The target was a transcriptional regulator, or possibly one domain of it. Its site was a mostly helical surface formed largely by the C-terminal half of the chain.

Target sequence: MAQTKPLTKAEEEIMQALWQQGKAFIKDIVDTMPEPKPHYNTVSTIIKILCDKGFVGFETFGKANRYYPLVEKEAYTKKTMNQFVKKYFGGSFANMLSFFAQEKDISIQELENVLKEMRSANDKKAKK

Starting binder, a 68-residue minibinder with two helices: SVAEQLRLTRRFHRLVDRGYEQKIARVEREARERGGDPALRQEVADLREMHDQLGRIFNLIEDLIAAQ

Computed backbone of the complex, before any changes:
């Protein structure tokens, strides 16, 4: 069974613009993109792909469409993280951490320290 | 706090980034030493794709924390 592919980098950039603006015409999307800005037609083509994938909806104003996200940023982020861990590490976050510890690519001590600090920050939030 | 959550998340992101960079560098060196071995070149390409995907995921997570 094929997994749903993640969005391409270009598709994600357009989604970022839409999540930031809420609703936007293609010109507005192009204006928010980093230099060198893509051509209008490039964004139009990618937007159509995003519409076909169910990520983007639109409403028509005369001769132009105003686009908006159908998939919330938080939902996309959770799904993408789960798919990444599933694809590369069998669904195990622990396997991902072990992957880096095996060759000493990261220090297990540094990793433990960061996780300990994160736990302490959560405990402070929970107190009172 | 949101600021502390963001700082710690960015620190974790950097640690994982360093791990990917070191692993990629090691496999690239081995590939060069073996005359550009196709299997090792493919492994480098796979590692770069994983690194790019995870970097984009961390960026999304950091944006969500910052928006709180």
């Amino acid at each position: 069974m094929a997994q749903t592919k993640p969005l391409t980098k270009a598709e994600e950039e357009i989604m970022q613009a839409l999540w930031q603006q809420g609703k936007a015409f293609i010109k507005d999307i192009v204006d928010t993109m980093p230099e060198p800005k893509p051509h209008y037609n490039t964004v139009s083509t990618i937007i159509k792909i995003l519409c076909d994938k169910g990520f983007v909806g639109f409403e028509t104003f005369g001769k132009a469409n105003r686009y908006y996200p159908l998939v919330e940023k938080e939902a996309y982020t959770k799904k993408t993280m789960n798919q990444f861990v599933k694809k590369y590490f069998g669904g195990s976050f622990a396997n991902m951490l072990s992957f880096f510890a095996q060759e000493k690519d990261i220090s297990i001590q540094e990793l433990e320290n960061v996780l300990k600090e994160m736990r302490s920050a959560n405990d402070k939030k929970a107190k009172k | 706090s949101v600021a502390e959550q963001l700082r710690l998340t960015r620190r974790f992101h950097r640690l994982v980034d360093r791990g990917y960079e070191q692993k990629i560098a090691r496999v690239e060196r081995e590939a060069r030493e073996r005359g550009g071995d196709p299997a090792l070149r493919q492994e480098v390409a796979d590692l770069r794709e994983m690194h790019d995907q995870l970097g984009r995921i961390f960026n999304l997570i950091e944006d969500l924390i910052a928006a709180q």

Nothing was measured in the laboratory: all structures were predicted, and each effect was judged from the computed interface. Every variant was made from the best design so far, called the current lead, and compared with it. Edits always refer to binder residues.

Variant 1 combined T9→R and M50→Y. T9, in helix 1, grazed target M118, while M50, in helix 2, lay against target Y88 and F89. Introduced into the starting design, the pair produced a predicted loss in binding. No reliable pose emerged, so crowding of the aromatic patch by a rigid tyrosine was only one possible cause.

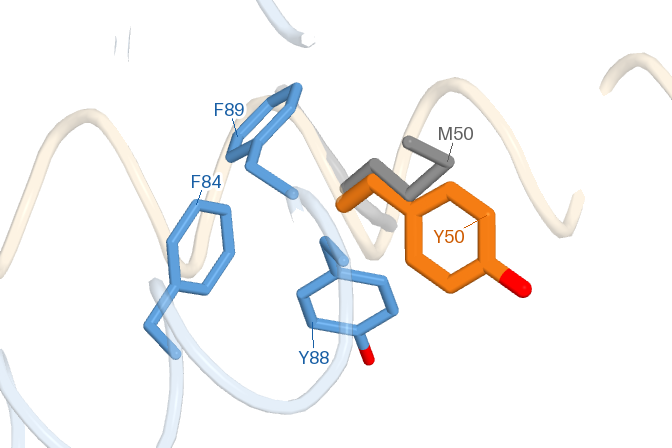
M50→Y near target F84, Y88 and F89, with the old side chain in gray, the new one in orange and target residues in blue. Dashes in these pictures mark polar contacts in a single prediction; the text follows the consensus of the predictions, so the two can differ.

Variant 2 carried Q22→H and D63→H. Q22 brushed the target loop at K104 and D105, and D63 formed a salt bridge with target K73. With both histidines included, the binder was expected to underperform the current lead. Its placement was uncertain, but removing the negative charge beside that lysine may have contributed.

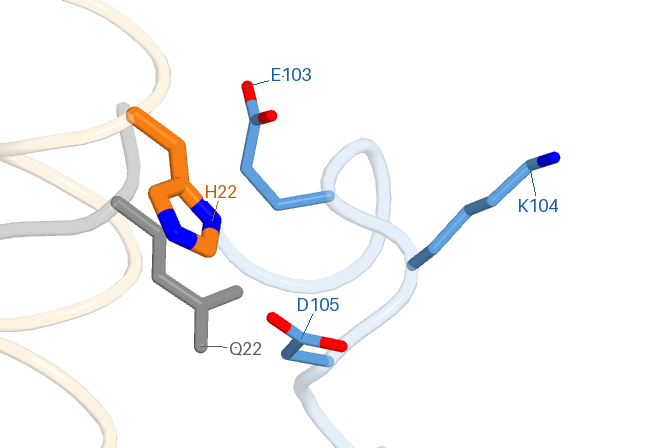
Q22→H near target E103, K104 and D105.

Variant 3 brought together R18→Q, G19→K and I57→T. R18 paired with target E110, G19 lightly touched target F100, D105 and I106, and I57 rested on target T80, M81 and F84. Once these edits were made, the modelled interaction was undermined. The complex could not be modelled with confidence, and the lost charge pair, the bulk at 19 and the polar threonine on a nonpolar patch were all plausible causes.

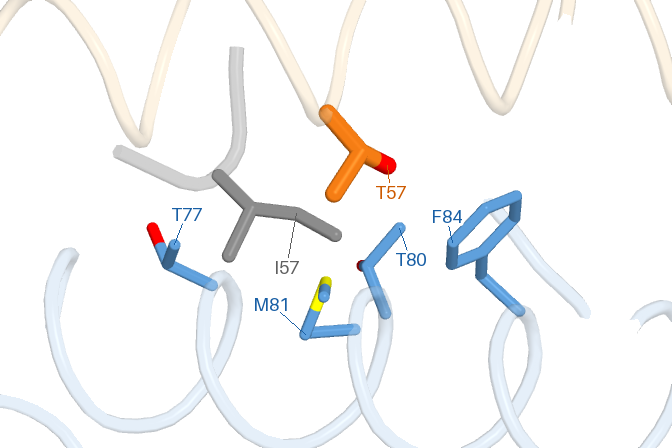
I57→T near target T77, T80, M81 and F84.

Variant 4 contained only L47→P, at a helix 2 residue that contacted target F99. The edit produced a computed loss in binding and left no dependable pose. Proline lacks the backbone NH needed for helical hydrogen bonding, so it probably distorted the helix.

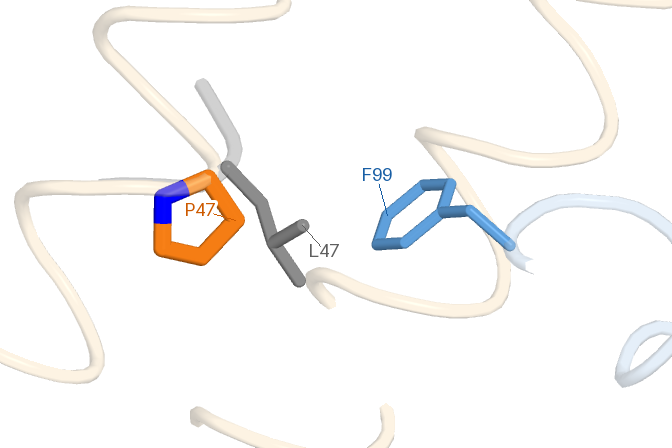
L47→P near target F99.

Variant 5 made the edit E4→D near the start of helix 1, where E4 had no lasting target contact. The resulting binder was predicted to track the current lead closely. D4 also stayed clear of the target, which probably explained the indifference. The edit was not kept.

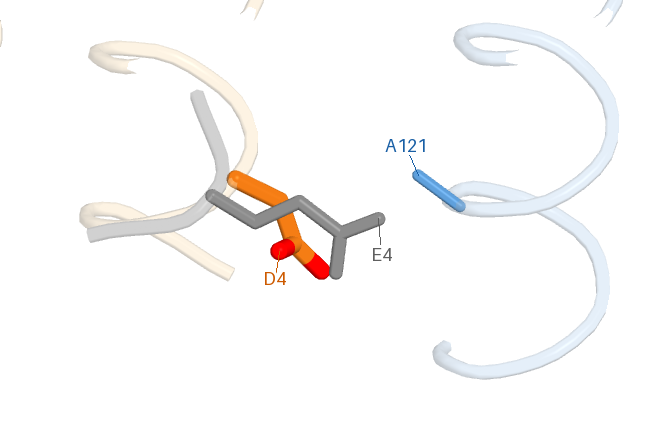
E4→D with target A121.

Variant 6 paired R18→L with L64→H. R18 formed a salt bridge with target E110, and L64 lay along target K73, E74 and T77. With these edits made, the predicted interaction was weakened. No trustworthy pose was available, and either the missing charge at 18 or the more polar side chain at 64 could have been responsible.

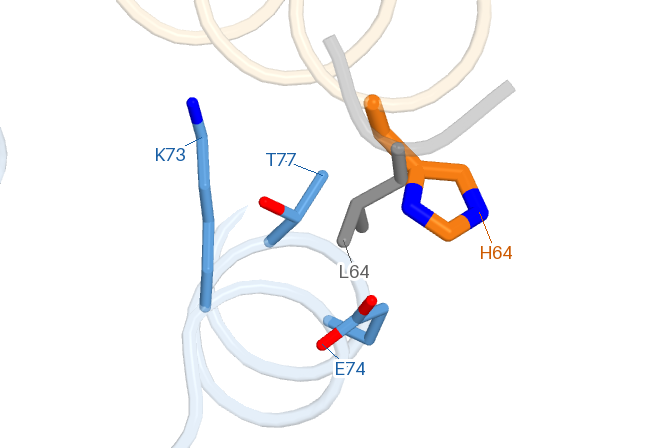
L64→H near target K73, E74 and T77.

Variant 7 combined E4→L, at a position without a stable contact, and L47→A, at the leucine against target F99. Together they produced a loss in modelled binding, and the binder's position was unresolved. Alanine may have been too small at 47, although an effect of L4 could not be excluded.

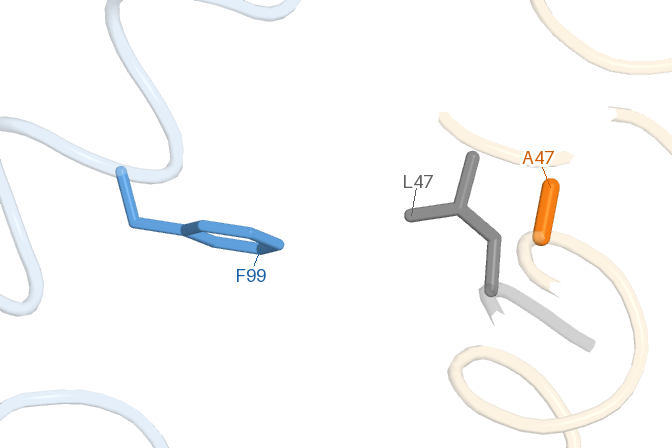
L47→A near target F99.

Variant 8 edited the same positions, with E4→D away from the target and L47→I beside target F99. This binder was expected to perform much like the current lead, which was retained. I47 made no persistent contact, and binder R11 and R18 lost their salt bridges, while binder Y20 reached target F99 and Q22 reached target D105. The contact from 47 to F99 thus seemed dispensable, and a large aliphatic residue there may instead have supported the binder's own fold.

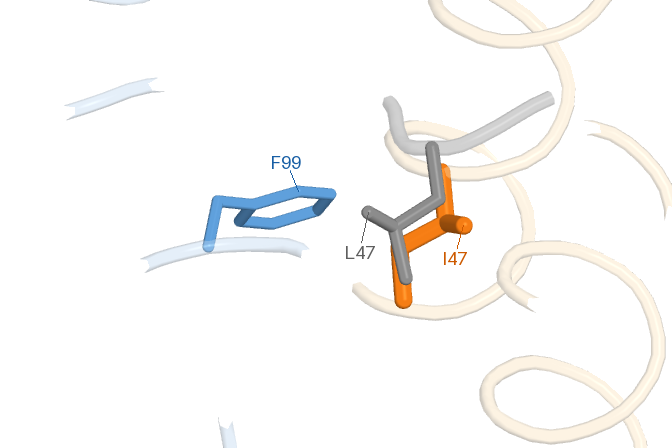
L47→I near target F99.

Variant 9 introduced Q53→E in helix 2. Q53 sat against target F84 and hydrogen-bonded to target Y88. Once the edit was made, the predicted interaction was strengthened. E53 kept both contacts and added a salt bridge to target K87. Glutamate has nearly the shape of glutamine, so it probably supplied a complementary charge at little steric cost. This variant became the current lead.

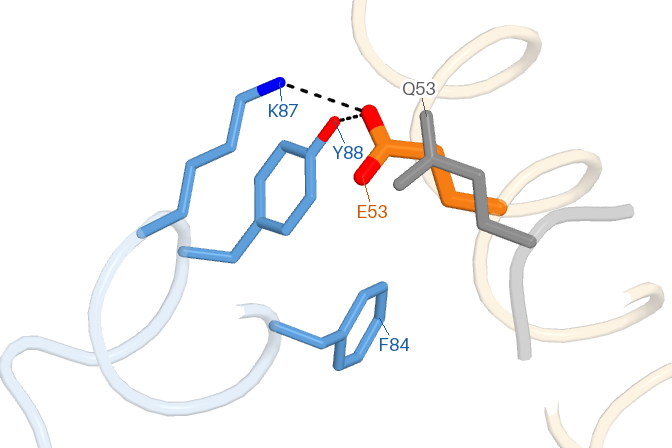
Q53→E near target F84, K87 and Y88.

Variant 10 carried R18→Y and Q22→R. In the current lead, R18 had no consistent partner and Q22 contacted target D105. The pair produced a computed loss in binding. Y18 met target D105 and I106, and R22 formed a salt bridge with target D105, but binder L47 and L54 lost touch with target F99 and M81, respectively. The new loop contacts may have come at the expense of helix 2 packing.

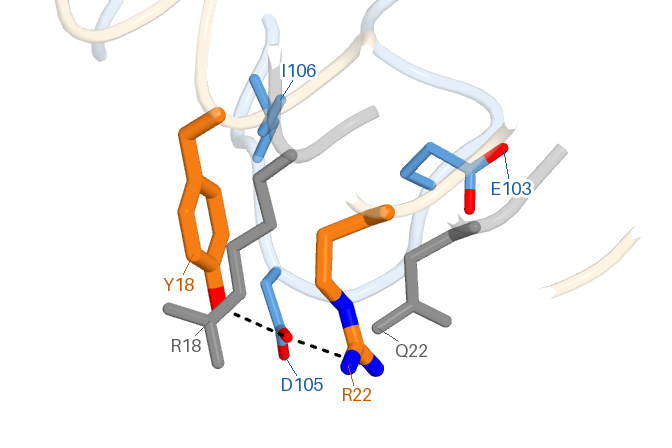
Q22→R and R18→Y near target E103, D105 and I106.

Variant 11 combined F12→T with R18→Y. F12 lay against target L111 and V114, whereas R18 had no regular contact. With both edits included, the binder was predicted to fall short of the current lead. T12 reached only target L111, and Y18 found no stable partner. Poorer coverage of a hydrophobic surface was a likely cause, though Y18 was also present in the preceding variant.

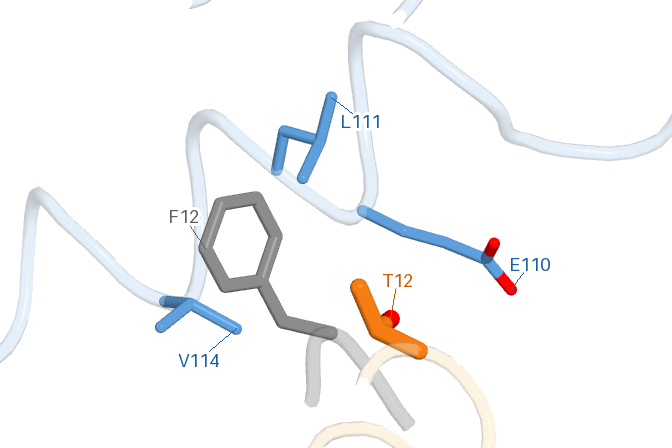
F12→T near target E110, L111 and V114.

Variant 12 made the single edit E4→R. In this lead, E4 lay near the like charge of target E117. After the edit, the modelled interaction was preserved at about the same level. R4 formed no lasting contact, suggesting that the repulsion had mattered little. The lead was unchanged.

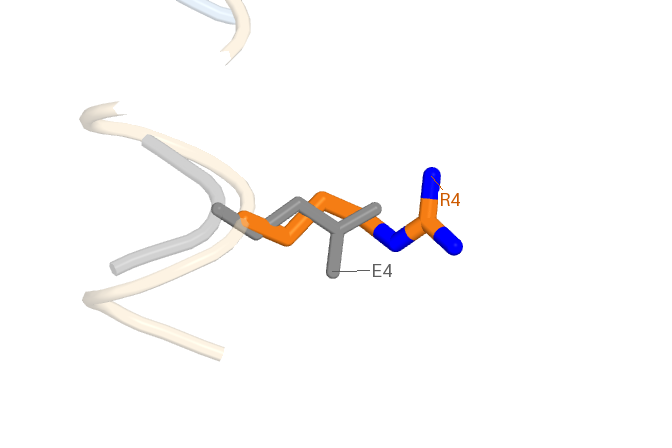
E4→R, with no target residue close enough to be drawn.

Variant 13 introduced L64→E, replacing the leucine that spanned target K73, E74 and T77. The edit produced a predicted loss in binding. E64 touched only target E74, bringing two negative charges together. Repulsion and reduced nonpolar contact were the likely reasons, the latter also fitting the earlier variant with H64.

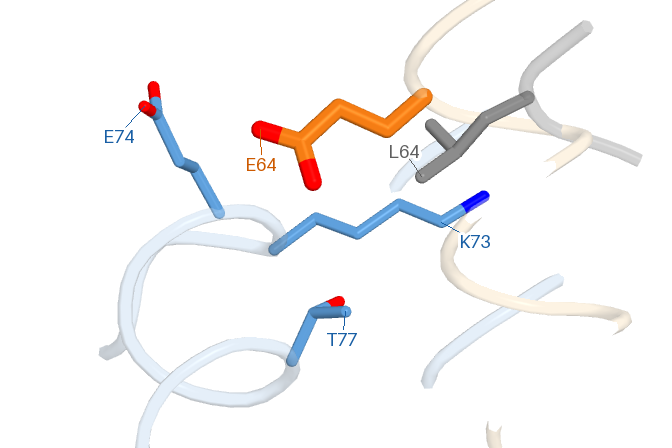
L64→E near target K73, E74 and T77.

Variant 14 combined L47→V, L54→A and D63→E. L47 contacted target F99, L54 rested on target M81 and F84, and D63 paired with target K73. With all three included, the binder was expected to underperform the current lead. No credible pose was obtained. Alanine at 54 may have left a hydrophobic gap, but its effect was not separated from the others.

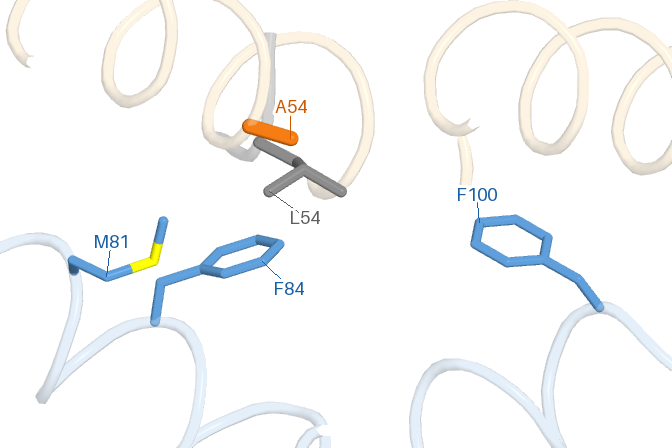
L54→A near target M81, F84 and F100.

Variant 15 carried G19→A, L54→F and F58→L. G19 skimmed target D105 and I106, L54 lay on target M81 and F84, and F58 had no sustained target contact. Once the edits were made, the computed interaction was strengthened. A19 contacted target E103, F54 extended its reach to target M96 and F100, and L58 grazed target M118. Fuller packing or the higher helix propensity of alanine could have helped. All three edits passed into the new lead.

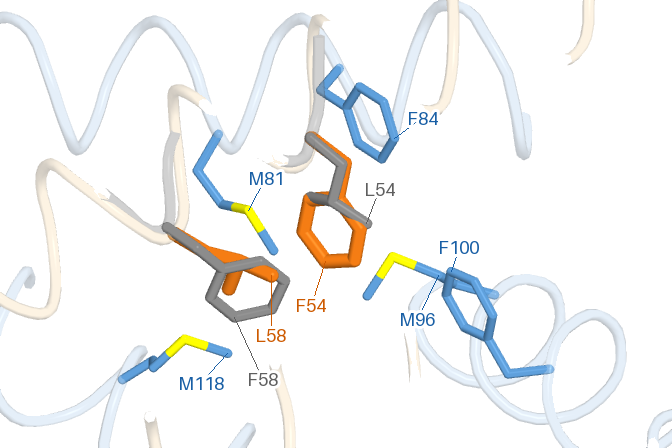
L54→F and F58→L near target M81, F84, M96, F100 and M118.

Variant 16 made the reversion F54→L, where F54 contacted target M81, F84, M96 and F100. It produced no net change in predicted binding. L54 lost target M96 but kept the rest, so either large hydrophobic residue appeared sufficient. The preceding gain therefore probably owed more to A19, L58 or both. The lead kept F54.

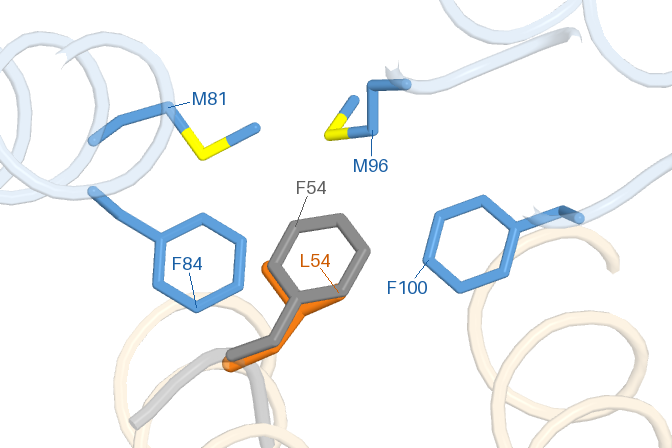
F54→L near target M81, F84, M96 and F100.

Variant 17 paired T9→F with Q22→L in helix 1. T9 made marginal contact with target V114, as did Q22 with target E103 and K104. With both edits included, the binder was predicted to outbind the current lead. F9 settled against target M118, L22 against target E103, and binder R18 now met target I106. Nonpolar side chains probably turned glancing contacts into firmer ones, although neither edit was tested alone. Both were carried forward.

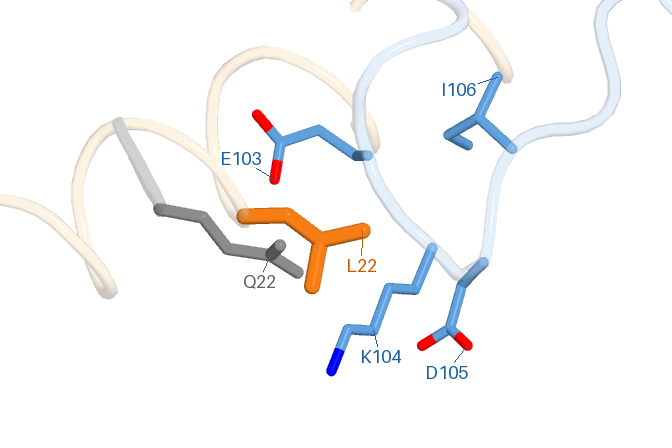
Q22→L near target E103, K104, D105 and I106.

Variant 18 combined R11→S, F12→M and R26→M. R11 paired with target E110 and lay on target V114, F12 covered target L111, V114 and L115, and R26 paired with target E103. Once these edits were made, the modelled interaction was severely undermined. S11 had no steady partner, M12 shifted to target V114 and M118, and M26 only brushed target E103. Binder K23 also lost its hydrogen bond to the backbone of target F99. Removing salt bridges and an aromatic anchor together probably accounted for the size of the loss.

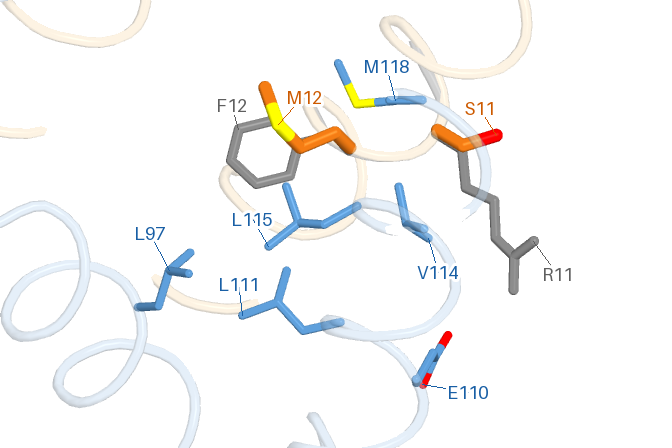
F12→M and R11→S near target L97, E110, L111, V114, L115 and M118.

The best design overall was variant 17, which carried T9→F, G19→A, Q22→L, Q53→E, L54→F and F58→L. Its interface was modelled with confidence, and its predicted binding was far better than that of the starting design.

Final binder sequence: SVAEQLRLFRRFHRLVDRAYELKIARVEREARERGGDPALRQEVADLREMHDEFGRILNLIEDLIAAQ

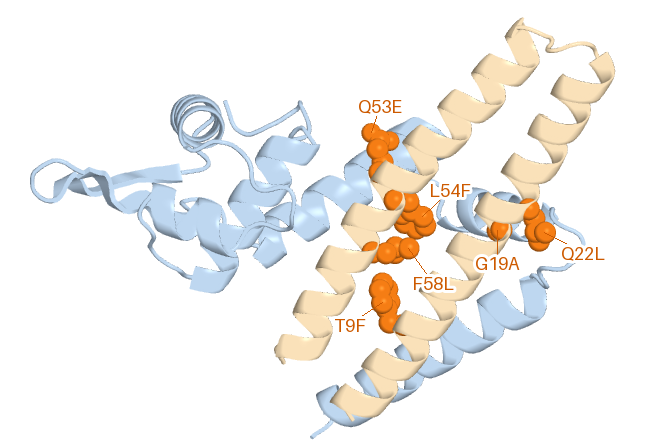
The final complex, with the target in pale blue, the binder in pale orange and side chains that differ from the start as orange spheres.

Overall, the predictions favored a hydrophobic face across both helices, bordered by complementary charges. In helix 1, binder L8, F9, F12 and L15 covered the target surface around L111, V114, L115 and M118, while V16, A19 and Y20 gathered at target F100. In helix 2, binder M50, I57 and a leucine or phenylalanine at 54 covered the patch around target M81, F84 and Y88, and L60 and L64 lay along target K73 and T77.

Among the charges, the clearest preference was for glutamate at binder position 53, opposite target K87. The favored design also kept binder R11 against target E110, K23 and R26 against target E103, R56 against target E12, and D63 against target K73. Binder position 4 accepted either charge.

The predictions disfavored proline at binder position 47 and an acidic residue at 64, beside target E74. Less directly, because the edits came in groups, they argued against smaller or more polar residues at 12, 47, 54 and 57, and against removing the arginines that faced the target's glutamates.